# Reading a Nanobody Interface Around One Exposed Tryptophan

Let's begin with a tryptophan. It sits on a helix of a bacterial protein, with an arginine just before it and an aspartate just after the helix ends. That makes one broad aromatic surface with opposite charges on either side, and a nanobody has to satisfy all of it at once.

The target was the Mut7-C RNAse domain-containing protein, and the binder was a nanobody. Every structure and every outcome you'll hear about was computed; nothing here was measured in an assay.

Target sequence: MRSDMDNSRHRFVADVMLGKLARWLRLLGCDVLYDNSGEDSSLLATALSENRILITHDTELARRAKSNGYLVETEGTENQLREIIRWFDIEPVLYGDRCPECNGTISEVPRESIEGEVPEYTYRTHNTFRRCENCGRIFWVGSHRELAQEDLKRILSNPVED

Starting nanobody sequence: EVQLVESGGGLVQAGESLRLSCAASGSLSDIVAMGWYRQPPGKQREGVAAIYGESSTKYAESVKGRFAISKANAKNTVYLQMNSLRPEDTAVYYCKVETPRVSYWGQGTQVTVSS

Residues are numbered straight along each chain, not by an antibody scheme. The tryptophan is the target's W87, and its neighbors are R86 and D89. Nearby lie E73 and E83, the strand residues Y70 and L71, and a loop carrying V160 and D162. In the starting model, the binder's K58, in CDR2, reached Y70, L71, E73 and W87, while its K96, in CDR3, paired with D89. Each variant below was built on the best design so far and compared with it.

## Variant 1: Y59L

Position 59 is in the binder's CDR2. Y59 made only marginal contact with the target's W87, and the edit replaced this large, polar-tipped aromatic with a smaller, greasy leucine.

Y59L was predicted to be a gain for binding, a plain one, and it was carried forward. L59 touched W87 just as lightly as the tyrosine had, so the contacts don't explain the improvement.

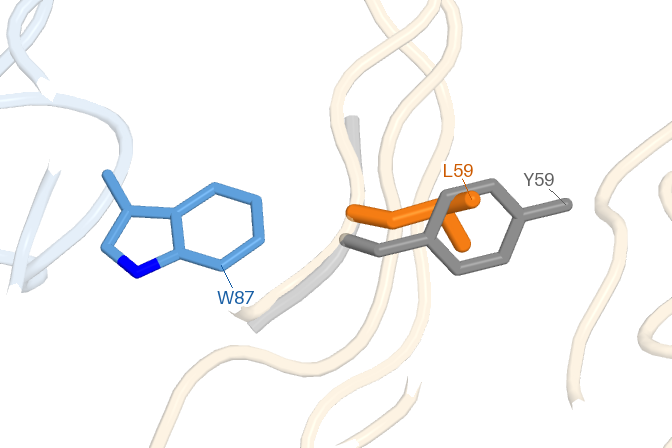
Y59L beside the target's W87, with the old side chain in gray, the new one in orange and the target in blue. Dashes in these pictures mark polar contacts in a single prediction; the text goes by what most predictions agree on, which may be fewer bonds.

## Variant 2: K58R, E98F

Two edits came together here. In CDR2, K58 packed against Y70, E73 and W87, formed a salt bridge with E73 and hydrogen-bonded to the backbone of L71. In CDR3, E98 only grazed R86. The edits kept the positive charge at 58 and removed the negative one at 98.

The K58R, E98F variant's affinity for the target was estimated to be far lower than that of the best design so far, so neither edit was kept. The modelling gave no trustworthy placement for the new side chains. Phenylalanine can't offer R86 an opposite charge, which may have hurt, but the pair can't be separated.

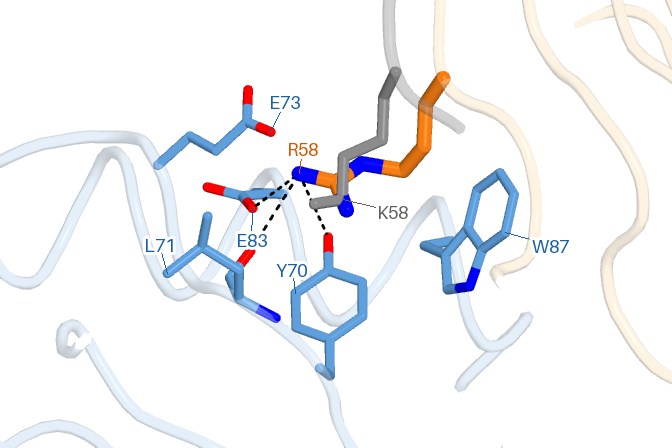
K58R, with the target's Y70, L71, E73, E83 and W87.

## Variant 3: Y52F, G53H

Both positions are in CDR2. Y52 lightly touched the target's W87 and V160, and G53 brushed V160. The edits took a hydroxyl off residue 52 and gave residue 53 a ring where it had no side chain.

What happened to predicted binding with Y52F and G53H was that it went down, by a large margin, and the design stayed as it was. The variant's interface could not be modelled reliably. Extra bulk at 53 may have been the trouble, though this pair alone can't show that.

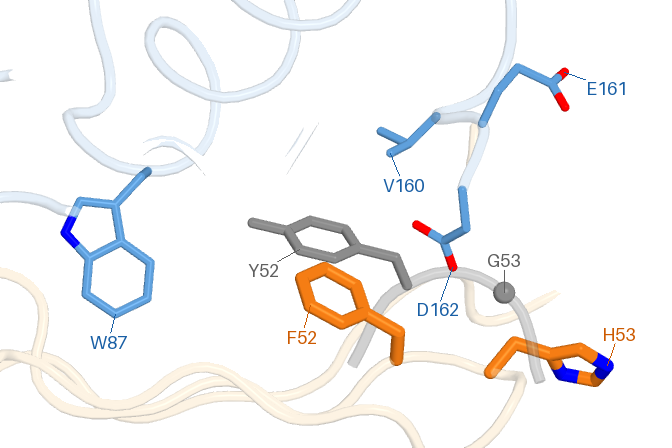
Y52F and G53H, with the target's W87, V160, E161 and D162.

## Variant 4: G53Q

Now position 53 was changed by itself. G53 still had only its slight contact with V160, and glutamine would put a long, polar side chain there.

What the G53Q variant did to predicted binding, relative to the best design so far, was reduce it greatly, and the glycine stayed. Again there was no dependable pose from which to read new contacts. The likely reason is size: this spot close to V160 seems to have little room for a side chain.

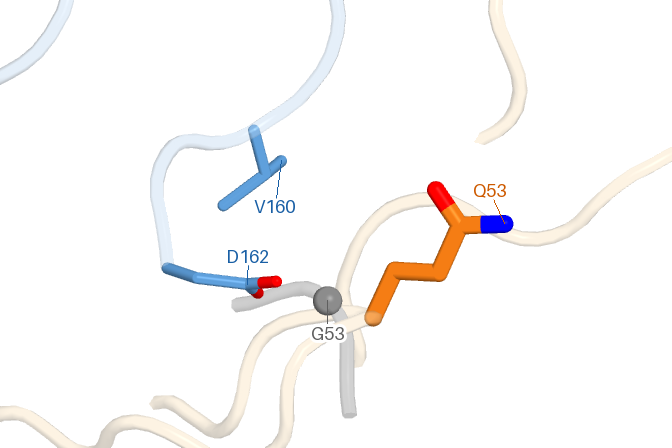
G53Q laid onto the earlier design's pose, with the target's V160 and D162.

## Variant 5: K58I

Back to K58, with its salt bridge to E73, its hydrogen bond to the backbone of L71, and its packing on Y70, E73 and W87. Isoleucine is greasy and carries no charge.

K58I was predicted to be a loss for binding, and a large one; the lysine stayed. The model offered no settled arrangement for I58. The edit stood alone, so the inference is fairly direct: isoleucine can neither pair with E73 nor make the lysine's hydrogen bond.

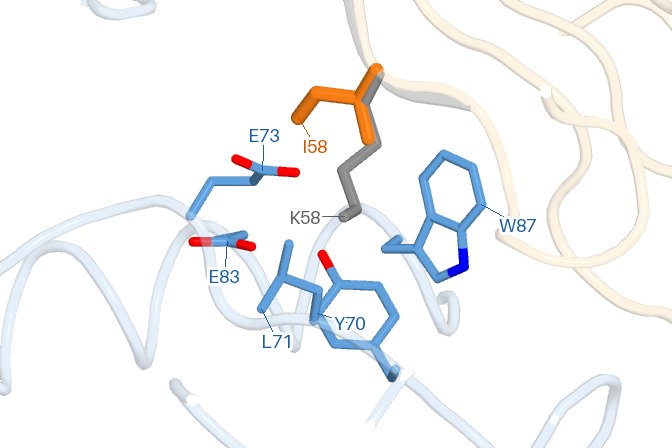
K58I laid onto the earlier design's pose, with the target's Y70, L71, E73, E83 and W87.

## Variant 6: A33K

Position 33 is in CDR1. A33 had no steady contact with the target, although R86, W87 and V160 were all nearby. Lysine would add length and a positive charge.

The A33K variant's affinity for the target was estimated to be far lower than that of the best design so far, and the alanine was retained. K33 could not be placed with any confidence. A plausible reason is repulsion, since the lysine's charge matches that of R86.

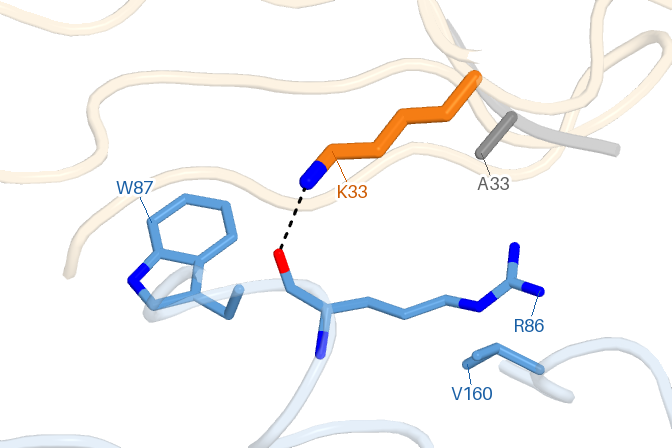
A33K, with the target's R86, W87 and V160.

## Variant 7: A33W

The same alanine, still without a steady contact, was next replaced by tryptophan: large, aromatic and uncharged.

What happened to predicted binding with A33W was that it went up, by a large margin, and W33 joined the best design so far. W33 packed against R86, W87 and V160, and the binder's V32 now packed on R86 as well. Y37 lost a hydrogen bond to the backbone of W87, and E98 came near the like-charged D89. The broad aromatic surface probably more than repaid those costs.

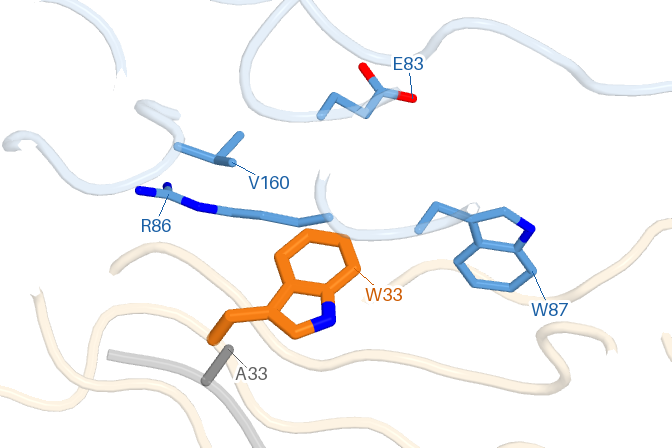
A33W, with the target's E83, R86, W87 and V160.

## Variant 8: S56N, E98W

In CDR2, S56 hydrogen-bonded to the target's D162. In CDR3, E98 packed on R86 and formed a salt bridge with it, while sitting uncomfortably near D89. The edits lengthened the polar side chain at 56 and swapped the charge at 98 for a large aromatic.

What the S56N, E98W variant did to predicted binding, relative to the best design so far, was reduce it, plainly but not drastically. Neither edit was kept. N56 was left with a faint contact to D162. W98 still packed on R86, and the binder's W105 gained packing on D89, but V32 and K96 lost contacts with R86. Losing the salt bridge to R86 may have mattered; the share of each edit is unknown.

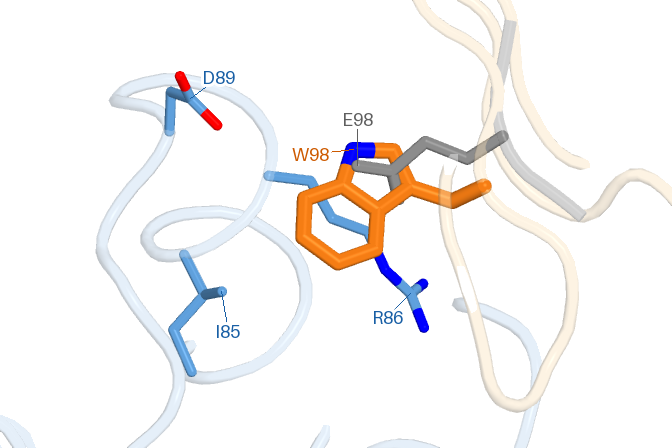
E98W, with the target's I85, R86 and D89.

## Variant 9: S56G

Here position 56 was tested alone. The edit removed the side chain that hydrogen-bonded to D162.

S56G was predicted to be binding-neutral, and the design was left unchanged, with S56 in place. G56 made a hydrogen bond to D162 through its own backbone, and Y52 now packed on D162. That replacement bond probably explains why so little changed.

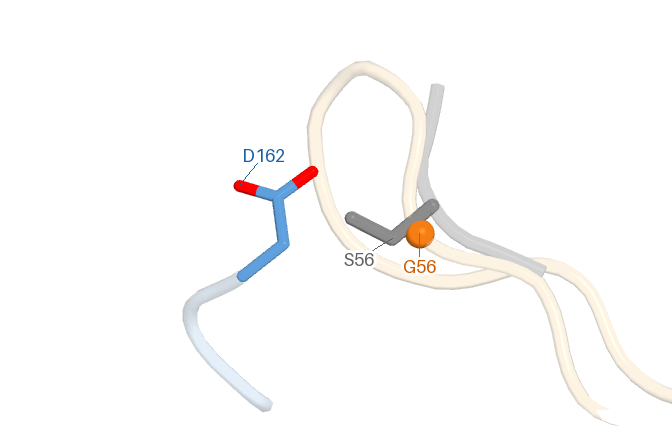
S56G, with the target's D162.

## Variant 10: Y52F, K58R

In the best design so far, Y52 packed on T74 and V160, and K58 kept its full set of contacts with Y70, L71, E73 and W87. These edits removed a hydroxyl at 52 and traded one positive side chain for another at 58.

The Y52F, K58R variant's affinity for the target was estimated to be lower than that of the best design so far, and both edits were dropped. F52 kept V160 but lost T74. R58 kept the bond to L71's backbone, added one to Y70, and made salt bridges with both E73 and E83. W105 also packed on D89. On contacts alone this looks respectable, so they don't explain the loss.

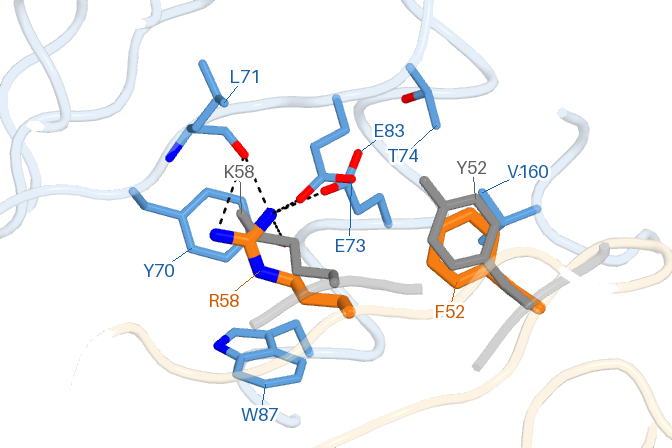
Y52F and K58R, with the target's Y70, L71, E73, T74, E83, W87 and V160.

## Variant 11: S56R

S56, with its hydrogen bond to D162, was now exchanged for arginine, a long side chain whose charge is opposite to that of D162.

What happened to predicted binding with S56R was that it went down, far down, and the serine stayed. No pose could be trusted for R56. Attractive charge evidently wasn't enough in the prediction; the arginine's size may have been too much for this spot.

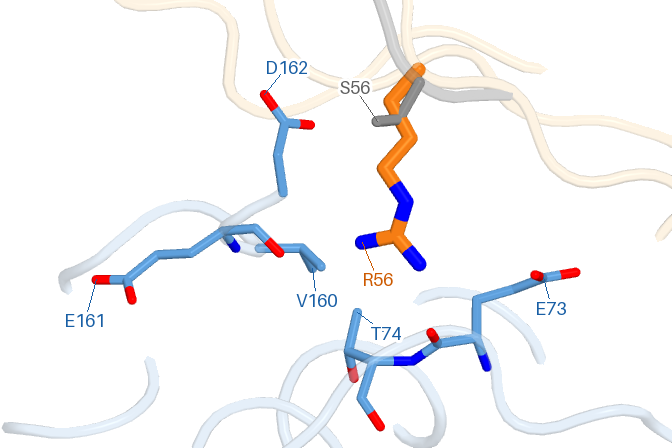
S56R laid onto the earlier design's pose, with the target's E73, T74, V160, E161 and D162.

## Variant 12: V32S, K58M

In CDR1, V32 packed on the target's R86 and P159. In CDR2, K58 held E73, L71, Y70 and W87 as before. Serine is smaller and more polar than valine; methionine is long like lysine but uncharged.

What the V32S, K58M variant did to predicted binding, relative to the best design so far, was reduce it severely, and both original residues stayed. The model left the new contacts unresolved. Methionine can't form the salt bridge with E73, which is the likelier problem, but serine's part is unknown.

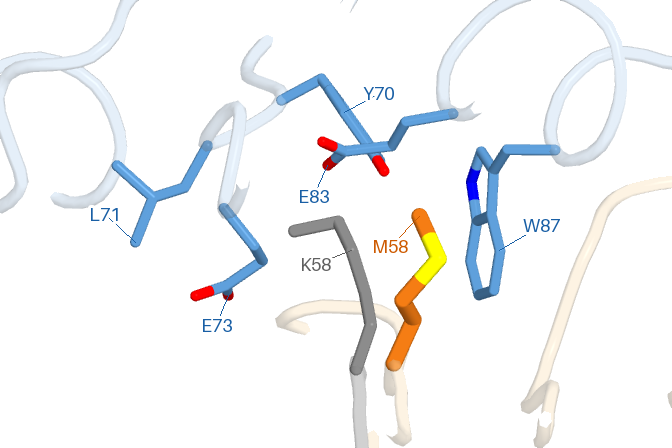
K58M, with the target's Y70, L71, E73, E83 and W87.

## Variant 13: W33L, L59Y

W33 packed on R86, W87 and V160, and L59 lightly touched W87. One edit put a smaller, non-aromatic side chain at 33; the other restored the starting tyrosine at 59.

W33L with L59Y was predicted to be a loss for binding, a large one, so W33 and L59 both stayed. L33 merely grazed R86, and Y59 touched W87 no more than leucine had. Y37 and Y52 gained hydrogen bonds to the backbones of W87 and E83, while A60 lost its packing on W87. The missing aromatic surface at 33 is the probable main cause, although the tyrosine may have contributed.

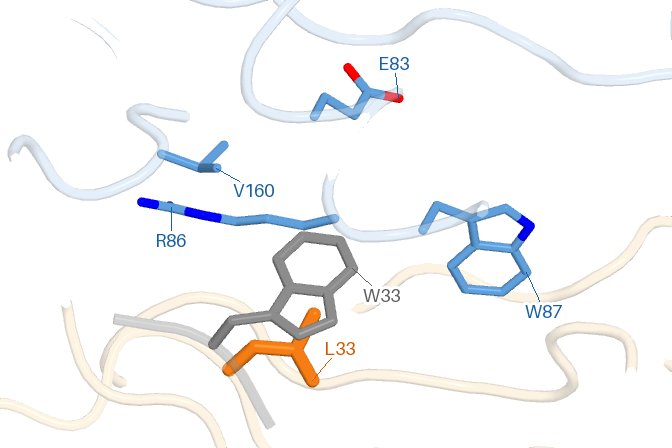
W33L, with the target's E83, R86, W87 and V160.

## Variant 14: Y52L, S56G

Y52 packed on T74 and V160, and S56 hydrogen-bonded to D162. The edits put a compact, greasy side chain at 52 and removed the side chain at 56.

The Y52L, S56G variant's affinity for the target was estimated to be higher than that of the best design so far, a plain improvement, and both edits were carried forward. L52 packed on E73 and V160, G56 had only a trace of contact with D162, and V32 gained a backbone hydrogen bond to R86. Since S56G alone had been neutral, leucine's greasy match to V160 probably accounts for much of the gain, though the two edits may have worked together.

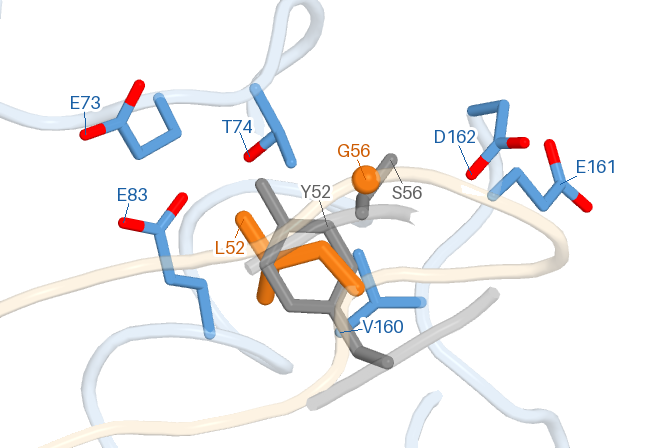
Y52L and S56G, with the target's E73, T74, E83, V160, E161 and D162.

## Variant 15: K96T

K96, in CDR3, formed a salt bridge with the target's D89 and hydrogen-bonded to the backbone of R86. Threonine is shorter and uncharged.

What happened to predicted binding with K96T was that it fell sharply, and the lysine stayed. T96 had no reliably modelled contacts. The simplest inference is that threonine can't replace the charge pairing with D89.

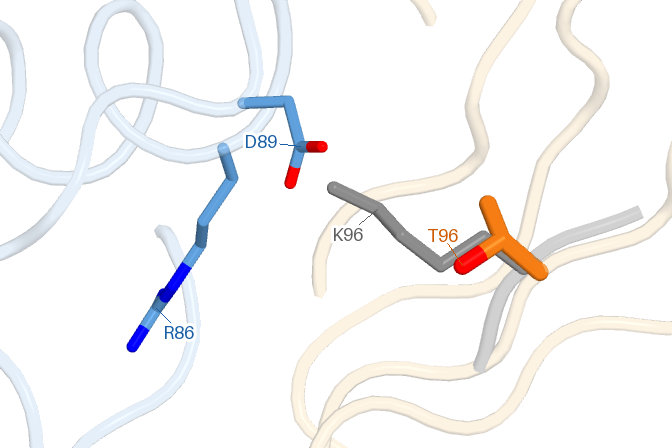
K96T laid onto the earlier design's pose, with the target's R86 and D89.

## The design that came out

The overall best was the Y52L, S56G variant, which also carried Y59L and A33W. It was predicted to bind far better than the starting design, and its modelled interface was confident.

Final nanobody sequence: EVQLVESGGGLVQAGESLRLSCAASGSLSDIVWMGWYRQPPGKQREGVAAILGESGTKLAESVKGRFAISKANAKNTVYLQMNSLRPEDTAVYYCKVETPRVSYWGQGTQVTVSS

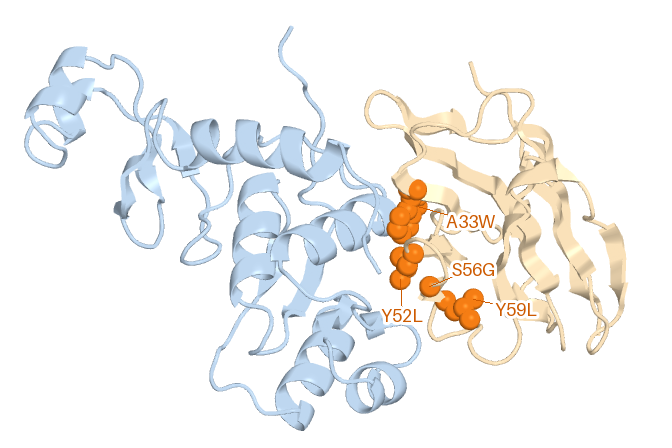
The whole final complex, with the target in pale blue, the binder in pale orange and the side chains that differ from the start as orange spheres.

## What this target wants from a binder

The predictions favor a large, flat aromatic at position 33, lying against R86, W87 and V160. Lysine there fared badly, and so did leucine, though leucine was tested alongside a second edit.

They favor lysine at 58, where it answers E73. Uncharged replacements did badly, and arginine lost both times, always with a partner edit. Lysine at 96, paired with D89, looks similarly valuable, though threonine was the only alternative tried. R45 also formed a salt bridge with D89 in the final model, but it was never varied.

Near V160, leucine at 52 looks favorable, with some doubt because it arrived with S56G. Glycine at 53 is best left alone: glutamine alone was strongly unfavorable, and histidine fell with its partner. At 56, serine and glycine were about equal by themselves, while arginine is one to avoid.

At 98, keeping the glutamate that pairs with R86 is the cautious choice, since both aromatic replacements were in losing pairs. Leucine at 59 was favored for reasons the contacts don't reveal. Overall, the predictions favor broad aromatic cover for the tryptophan, positive charges for the acids around it, and little bulk beside the V160 loop.